# Tuning a minibinder against a winged helix-turn-helix regulator

The target was a winged helix-turn-helix transcriptional regulator from Opitutae.

Target sequence: MKQPNLPETHLEAWRRYYVSFWRIFAAIEADLQAAGLPSLSWYDALYELYLAPDRHLRMSELARSALLSRSGLTRLVDKLEKEKLIERKSCPVDGRVQHAVLTDKGVEVLRKIWPVYRAGIAKYFAAHLSDDEAQEFARLMSKVVSAMEQMPGAPACEKNKKLPE

Starting binder: NIYDAATRVLDIVEAGPNDDSEELLEEIEEIVEEVEEELEEMDPDDIDPNDDMVLEFMKFLYNEYADMIERAEERRRREQQ

Folding the sequences together gives this model.
């Protein structure tokens, strides 16, 4: 079976993408660790709940939204509950259905993480791009993501860049 | 920590192939194995979900570097002919 055509220009663009992603990600994680704050995996889970109606999601919905394995998500949810950032509650309609509910303490943790995360986005990513370059980058990445969402079995795409102020 | 390990691996890959590449590929493999063993020895409840992602990224980088070495060797053979 022949390998798909992969021009050098496209391979170089792919390398620039994953190198920049990793270096920015690692820098932000280091900033969070230095501030004594949880990793971005905690932020992502708490933020999904924050966006959800009444800060409730079924456990199955939270699992589908995360980019984590099912066992990884279960361990994360257990940690979040132990820290009282979320609560598990039975659905009033069907007691077998469990919901994750974001607590006020969970919101406070989100609000502590966001300034560090925002500052990292600003200094590691945004400061190096013009307005036109940022717009073109967003357009190009959206083009790729939209194409992937049309593929069978594509991962869910999350809208997770917004935090109420 | 695991982020330092992955950053070392990325630094090697980004520098590209050189005369020490076979030894560097072995170093990457050793780093991956050490991280795997560390995670296996940890209480599963202590493992951060990002740790799995970082480990998979390092395995991806191992394969990328191996491919870069192979392509560099093919170029050398062609230049000798």
């Amino acid at each position: 079976m022949k390998q798909p055509n992969l021009p050098e220009t496209h391979l170089e663009a792919w390398r620039r993408y994953y190198v920049s992603f990793w270096r920015i990600f690692a820098a932000i994680e280091a900033d969070l660790q230095a501030a004594g704050l949880p990793s971005l995996s905690w932020y992502d889970a708490l933020y999904e709940l924050y966006l959800a109606p009444d800060r409730h999601l079924r456990m199955s919905e939270l699992a589908r939204s995360a980019l984590l394995s099912r066992s990884g998500l279960t361990r994360l949810v257990d940690k979040l509950e132990k820290e009282k950032l979320i609560e598990r509650k039975s659905c009033p309609v069907d007691g077998r259905v469990q919901h994750a509910v974001l607590t006020d303490k969970g919101v406070e943790v989100l609000r502590k993480i966001w300034p560090v995360y925002r500052a990292g986005i600003a200094k590691y990513f945004a400061a190096h791009l013009s307005d036109d370059e940022a717009q073109e980058f967003a357009r190009l990445m959206s083009k790729v993501v939209s194409a992937m969402e049309q593929m069978p079995g594509a991962p869910a795409c999350e809208k997770n860049k917004k935090l109420p102020e | 920590n695991i982020y330092d390990a992955a950053t070392r691996v990325l630094d090697i890959v980004e520098a590209g192939p050189n005369d020490d590449s076979e030894e560097l590929l072995e170093e990457i493999e050793e780093i991956v194995e050490e991280v795997e063993e560390e995670l296996e020895e940890m209480d599963p409840d202590d493992i951060d979900p990002n740790d799995d992602m970082v480990l998979e990224f390092m395995k991806f980088l191992y394969n990328e570097y191996a491919d870069m070495i192979e392509r560099a060797e093919e170029r050398r053979r062609r230049e000798q002919q």

Every structure and outcome here was computed, and none was measured at the bench.

## Helix 3 and the edges of the interface

The first mutant combined F60H, E64F and R71Y and was expected to be a much weaker binder than its parent, the starting design. On binder helix 3, Phe60 had rested against target Tyr18, Glu64 had formed a salt bridge with target Arg15, and Arg71 had sat near that same positive charge. The mutant could not be placed reliably. Any relief of repulsion was perhaps outweighed by losing the packing and the ion pair.

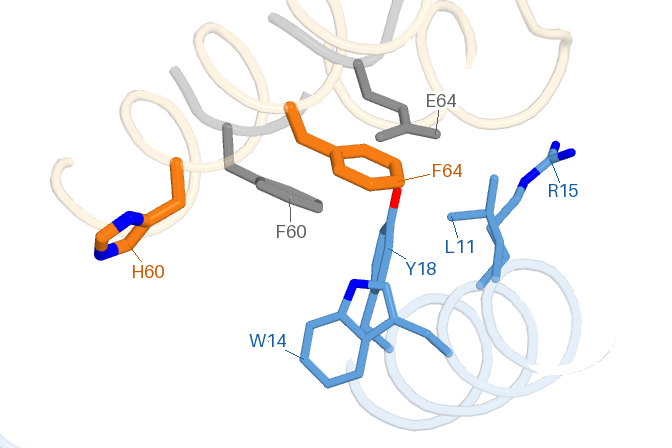
E64F and F60H near target Leu11, Trp14, Arg15 and Tyr18, with old side chains gray, new ones orange and target residues blue. These views use one predicted model apiece and draw its polar contacts as dashes; the text counts only contacts that most of the models share.

N1T left predicted binding essentially unchanged and was not kept. The binder's terminal Asn1 had only grazed target Gln33, and threonine found no lasting partner. Contacts shifted elsewhere, mostly around the binder loop before helix 3, to no net effect.

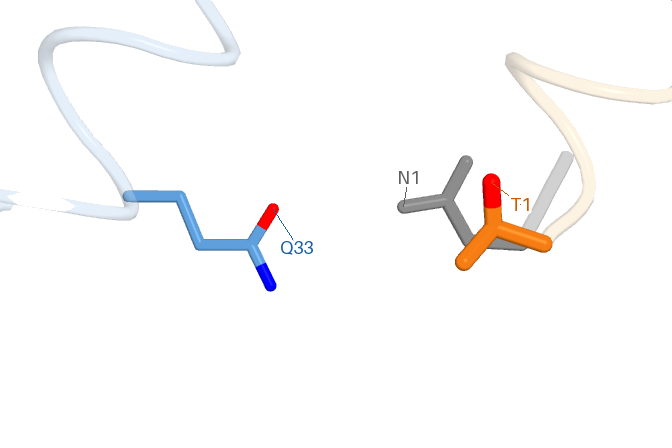
N1T beside target Gln33.

Together, D11Y, D46E and R71Y were predicted to weaken binding greatly. In the parent, Asp11 on helix 1 paired with target Arg23, loop residue Asp46 had a backbone hydrogen bond with target Lys79, and Arg71 lay near target Arg15. Removing the Asp11 salt bridge was a plausible cause, but no dependable complex emerged to check this.

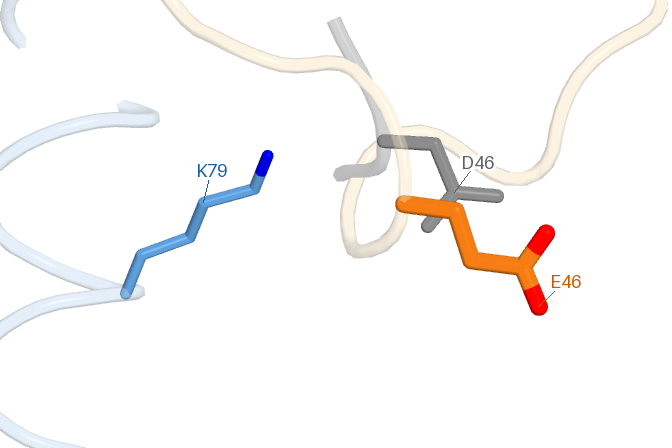
D46E beside target Lys79.

The predicted effect of P44E was neutral, so the parent stayed. Binder Pro44 had made a backbone hydrogen bond to target Arg75, which the glutamate merely brushed. Hydrogen bonds from binder Asp46 to target Lys79 and binder Asp48 to target Ser41 also went, suggesting that these loop contacts contributed little.

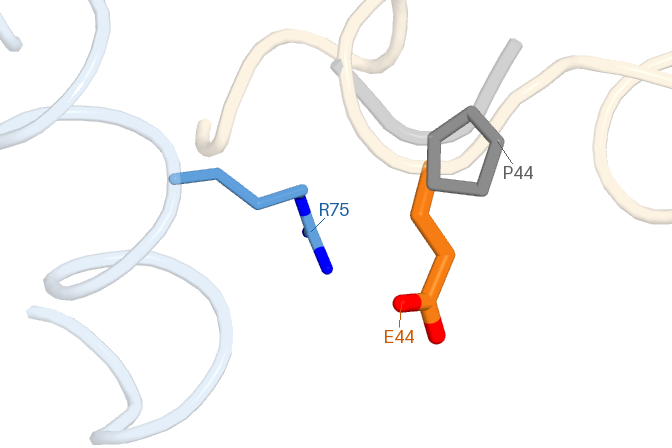
P44E beside target Arg75.

E64R was expected to hurt. The replacement put a positive charge where binder Glu64 had paired with target Arg15. Repulsion was the likely problem, although the mutant's position on the target was uncertain.

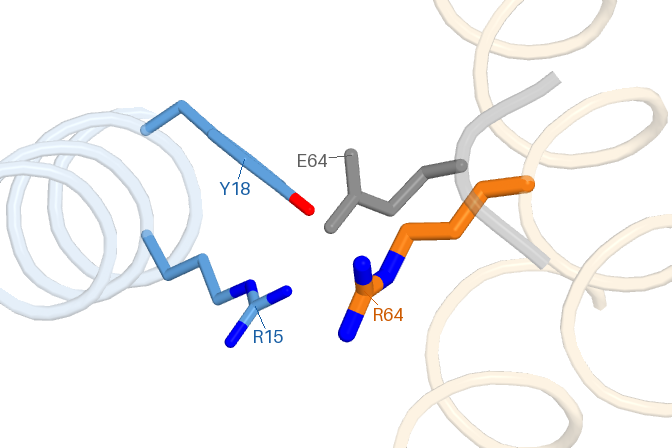
E64R with target Arg15 and Tyr18.

## Around target Trp22 and Phe25

For L10F, M53L and M68L, the predicted effect was strongly negative. Binder Leu10 had lain against target Trp22 and Arg23, while on helix 3, Met53 had met target Phe25 and Met68 had skimmed target Arg15. A ring at position 10 may have crowded the interface, or leucine at 53 may have lacked reach. There was no trustworthy structure to decide between these readings.

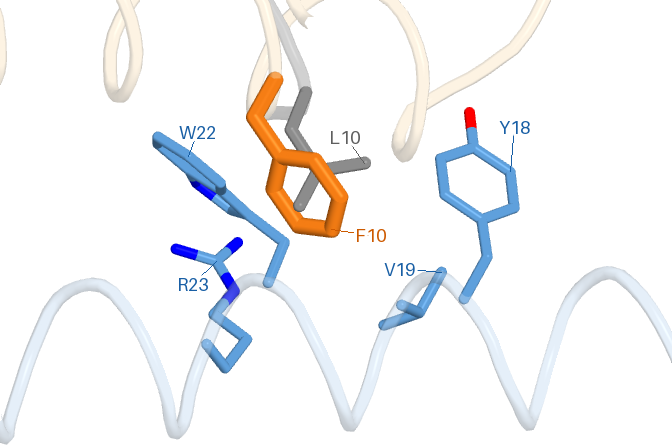
L10F among target Tyr18, Val19, Trp22 and Arg23.

The mutant carrying T7F, I28L and P44E was expected to be a weaker binder. Its docking was unresolved, but phenylalanine could not have supplied the hydroxyl of binder Thr7, a residue hydrogen bonded to target Trp22. Since Ile28 on binder helix 2 had no persistent target contact and P44E alone had been neutral, T7F was the leading suspect, though never tested alone.

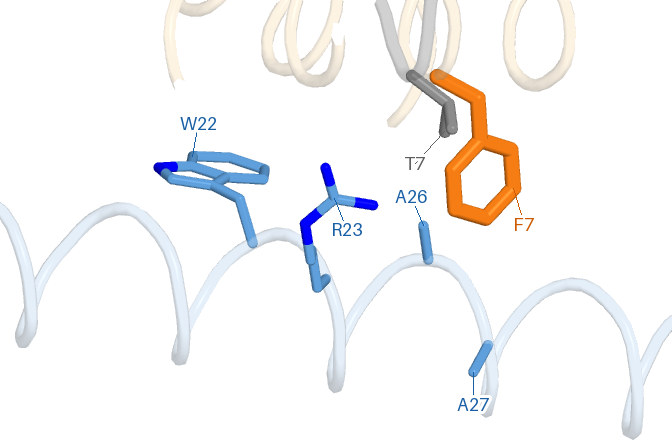
T7F with target Trp22, Arg23, Ala26 and Ala27.

A6R, L10M and F57L were expected to hurt badly. Binder Ala6, Leu10 and Phe57 had all touched target Trp22, with Phe57 also reaching target Tyr18. No convincing arrangement was found for the mutant. Introducing a long, charged side chain while removing a ring probably spoiled the nonpolar enclosure around the tryptophan.

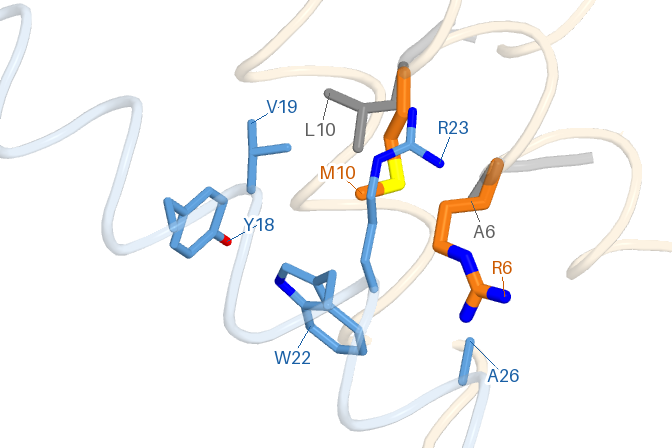
L10M and A6R with target Tyr18, Val19, Trp22, Arg23 and Ala26.

M53F was predicted to strengthen binding greatly, and this mutant became the parent. Binder Met53 had contacted target Phe25, whereas Phe53 engaged both Phe21 and Phe25. A flat, rigid ring presumably covered this aromatic patch better than a flexible chain.

Elsewhere, binder Met68 settled against target Arg15, and binder Glu64 traded its salt bridge for a hydrogen bond to target Tyr18, so that ion pair was apparently dispensable. The backbone hydrogen bonds of binder Pro44 and Asp46 also disappeared.

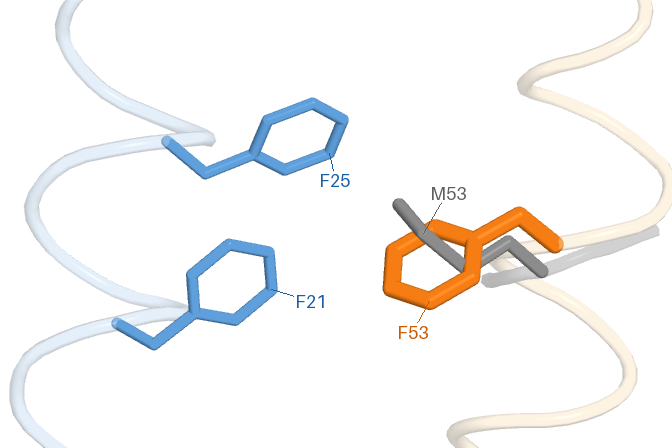
M53F with target Phe21 and Phe25.

A6F had a large negative predicted effect. Binder Ala6 had sat directly against target Trp22, and with phenylalanine there the complex could no longer be modelled with confidence. As the mutant containing A6R had also suggested, there seemed to be room for little more than a methyl group.

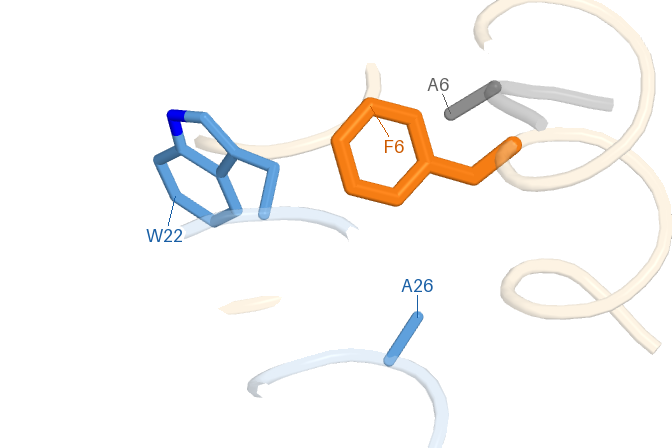
A6F with target Trp22 and Ala26.

The combination of L10V, P49A and I69A was expected to help, and all three were carried forward. Binder Leu10 had by now spanned target Tyr18, Val19, Trp22 and Arg23; valine kept Val19 and Trp22. At the start of helix 3, Pro49 had touched target Ser41 and Leu76, while alanine met target Leu68 instead. Binder position 69 had no stable target contact either way.

Target Tyr18 also gained packing from binder Val13 and lost its hydrogen bond to Glu64. The smaller side chains may have let the helices seat more closely, but no single replacement could be credited.

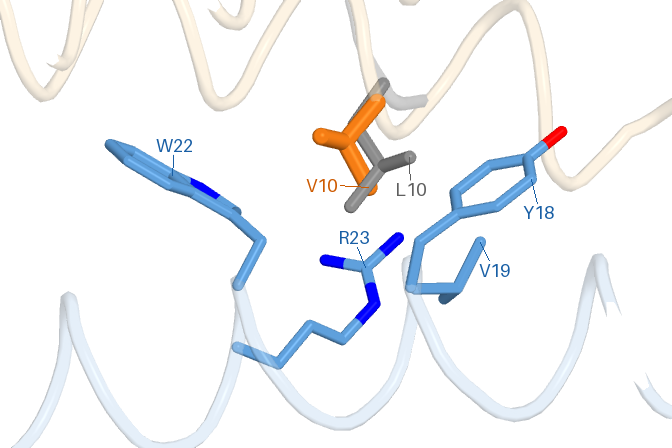
L10V among target Tyr18, Val19, Trp22 and Arg23.

Y3T was predicted to weaken binding. Near the start of binder helix 1, Tyr3 had stretched across target Trp22, Phe25 and Glu29, whereas threonine reached Trp22 and Ala26. A new hydrogen bond between binder Asp48 and target Ser39 apparently did not make up for the ring's broad surface.

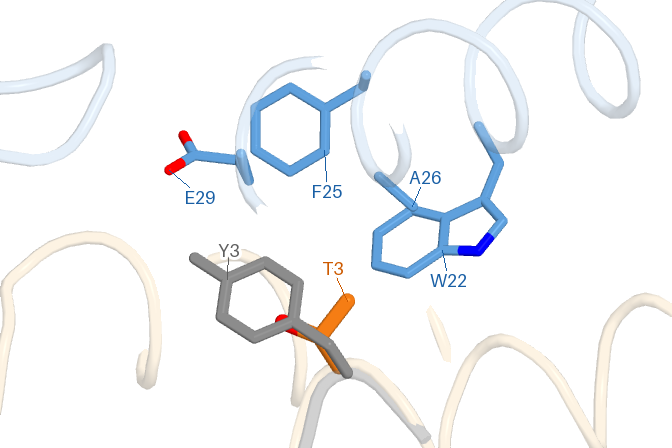
Y3T with target Trp22, Phe25, Ala26 and Glu29.

With D20N, V54I and M58L, the design was expected to be a stronger binder and became the parent. Of these binder positions, only 54 consistently touched the target, lying against Trp22 before and after. Isoleucine's extra carbon may have filled that space better. Binder Val13 gained contact with target Arg15 and binder Tyr3 lost target Phe25, but the contacts did not clearly explain the improvement.

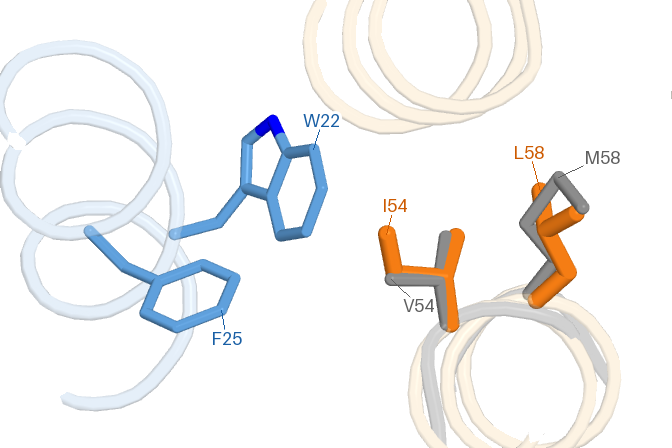
V54I and M58L with target Trp22 and Phe25.

## Helix 3 along target Tyr18

F57W, F60L and R71K were predicted to weaken binding sharply. Binder Trp57 retained Phe57's contact with target Trp22 and added Tyr18. However, Leu60 gave up Phe60's packing against target Trp14 and Tyr18. Lys71 also lost what Arg71 had in this parent, a salt bridge to target Glu8 and contact with Leu11.

Although binder Asp48 gained a hydrogen bond to target Ser41, binder Val13 left target Arg15 and Tyr18, and binder Phe53 left target Phe25. The larger ring at 57 may have disturbed the fit while the shorter side chains at 60 and 71 fell out of reach.

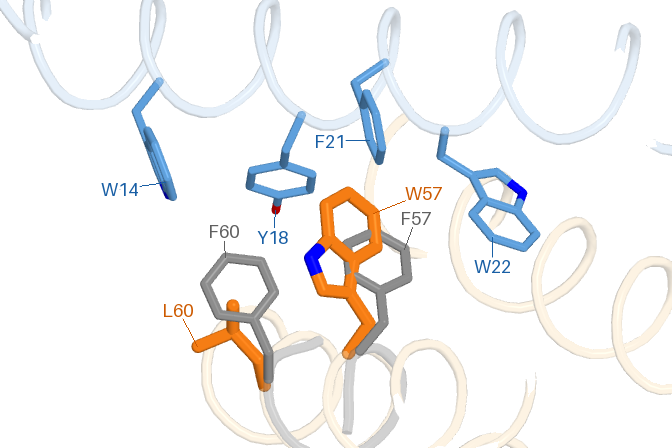
F57W and F60L with target Trp14, Tyr18, Phe21 and Trp22.

The predicted effect of I54L, F57H and R71W was severely negative. Binder Ile54 and Phe57 had both leaned on target Trp22, and Arg71 had paired with target Glu8. The mutant had no well-defined binding mode. Altered branching, a more polar ring and the missing charge could each have contributed.

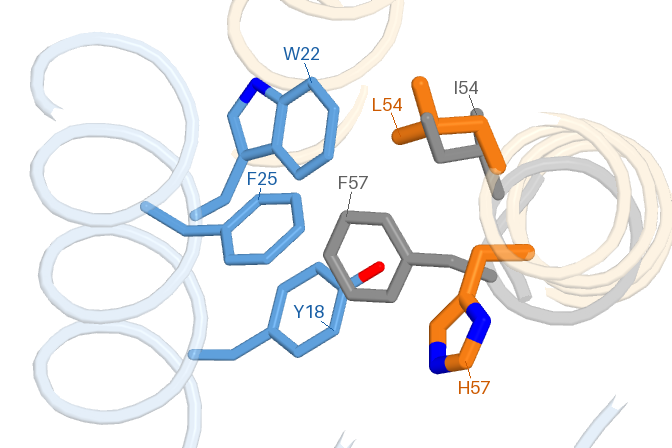
F57H and I54L with target Tyr18, Trp22 and Phe25.

## The interface as a whole

The best design carried L10V, D20N, P49A, M53F, V54I, M58L and I69A. Its interface was modelled with confidence, and it was expected to be a much stronger binder than the starting design.

Final binder: NIYDAATRVVDIVEAGPNDNSEELLEEIEEIVEEVEEELEEMDPDDIDANDDFILEFLKFLYNEYADMAERAEERRRREQQ

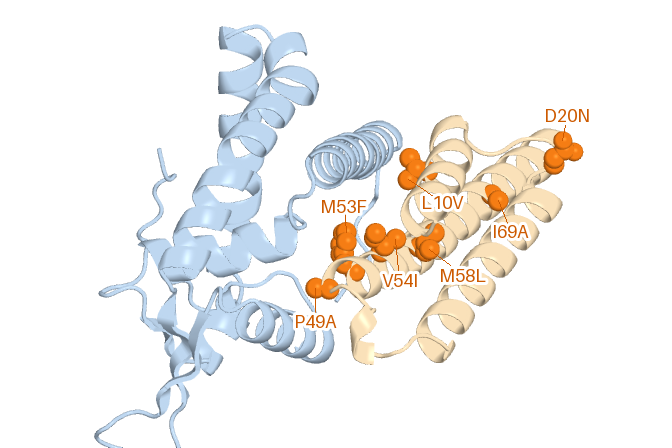
The final complex, with the target pale blue, the binder pale orange and side chains that differ from the start as orange spheres.

The predictions favored a close nonpolar fit over target Trp14, Tyr18, Phe21, Trp22 and Phe25. Phenylalanine at binder position 53 had the clearest support, and single replacements also favored tyrosine over threonine at 3 and alanine over phenylalanine at 6. Binder Thr7, Val10, Ile54 and Phe57 completed the surroundings of Trp22, and binder Phe60 covered Trp14 and Tyr18, though evidence for these came only from combined replacements.

Around that core, the favored design matched charges. Binder Asp11 and Glu14 faced target Arg23, with Glu14 also reaching Arg16. Binder Asp52 paired with target Arg75, and binder Arg71 and Arg75 with target Glu8.

The predictions argued against bulk at binder position 6 and a positive charge at 64. Less directly, they disfavored rings at 7, 10 and 11, and replacing Phe57, Phe60 or Arg71.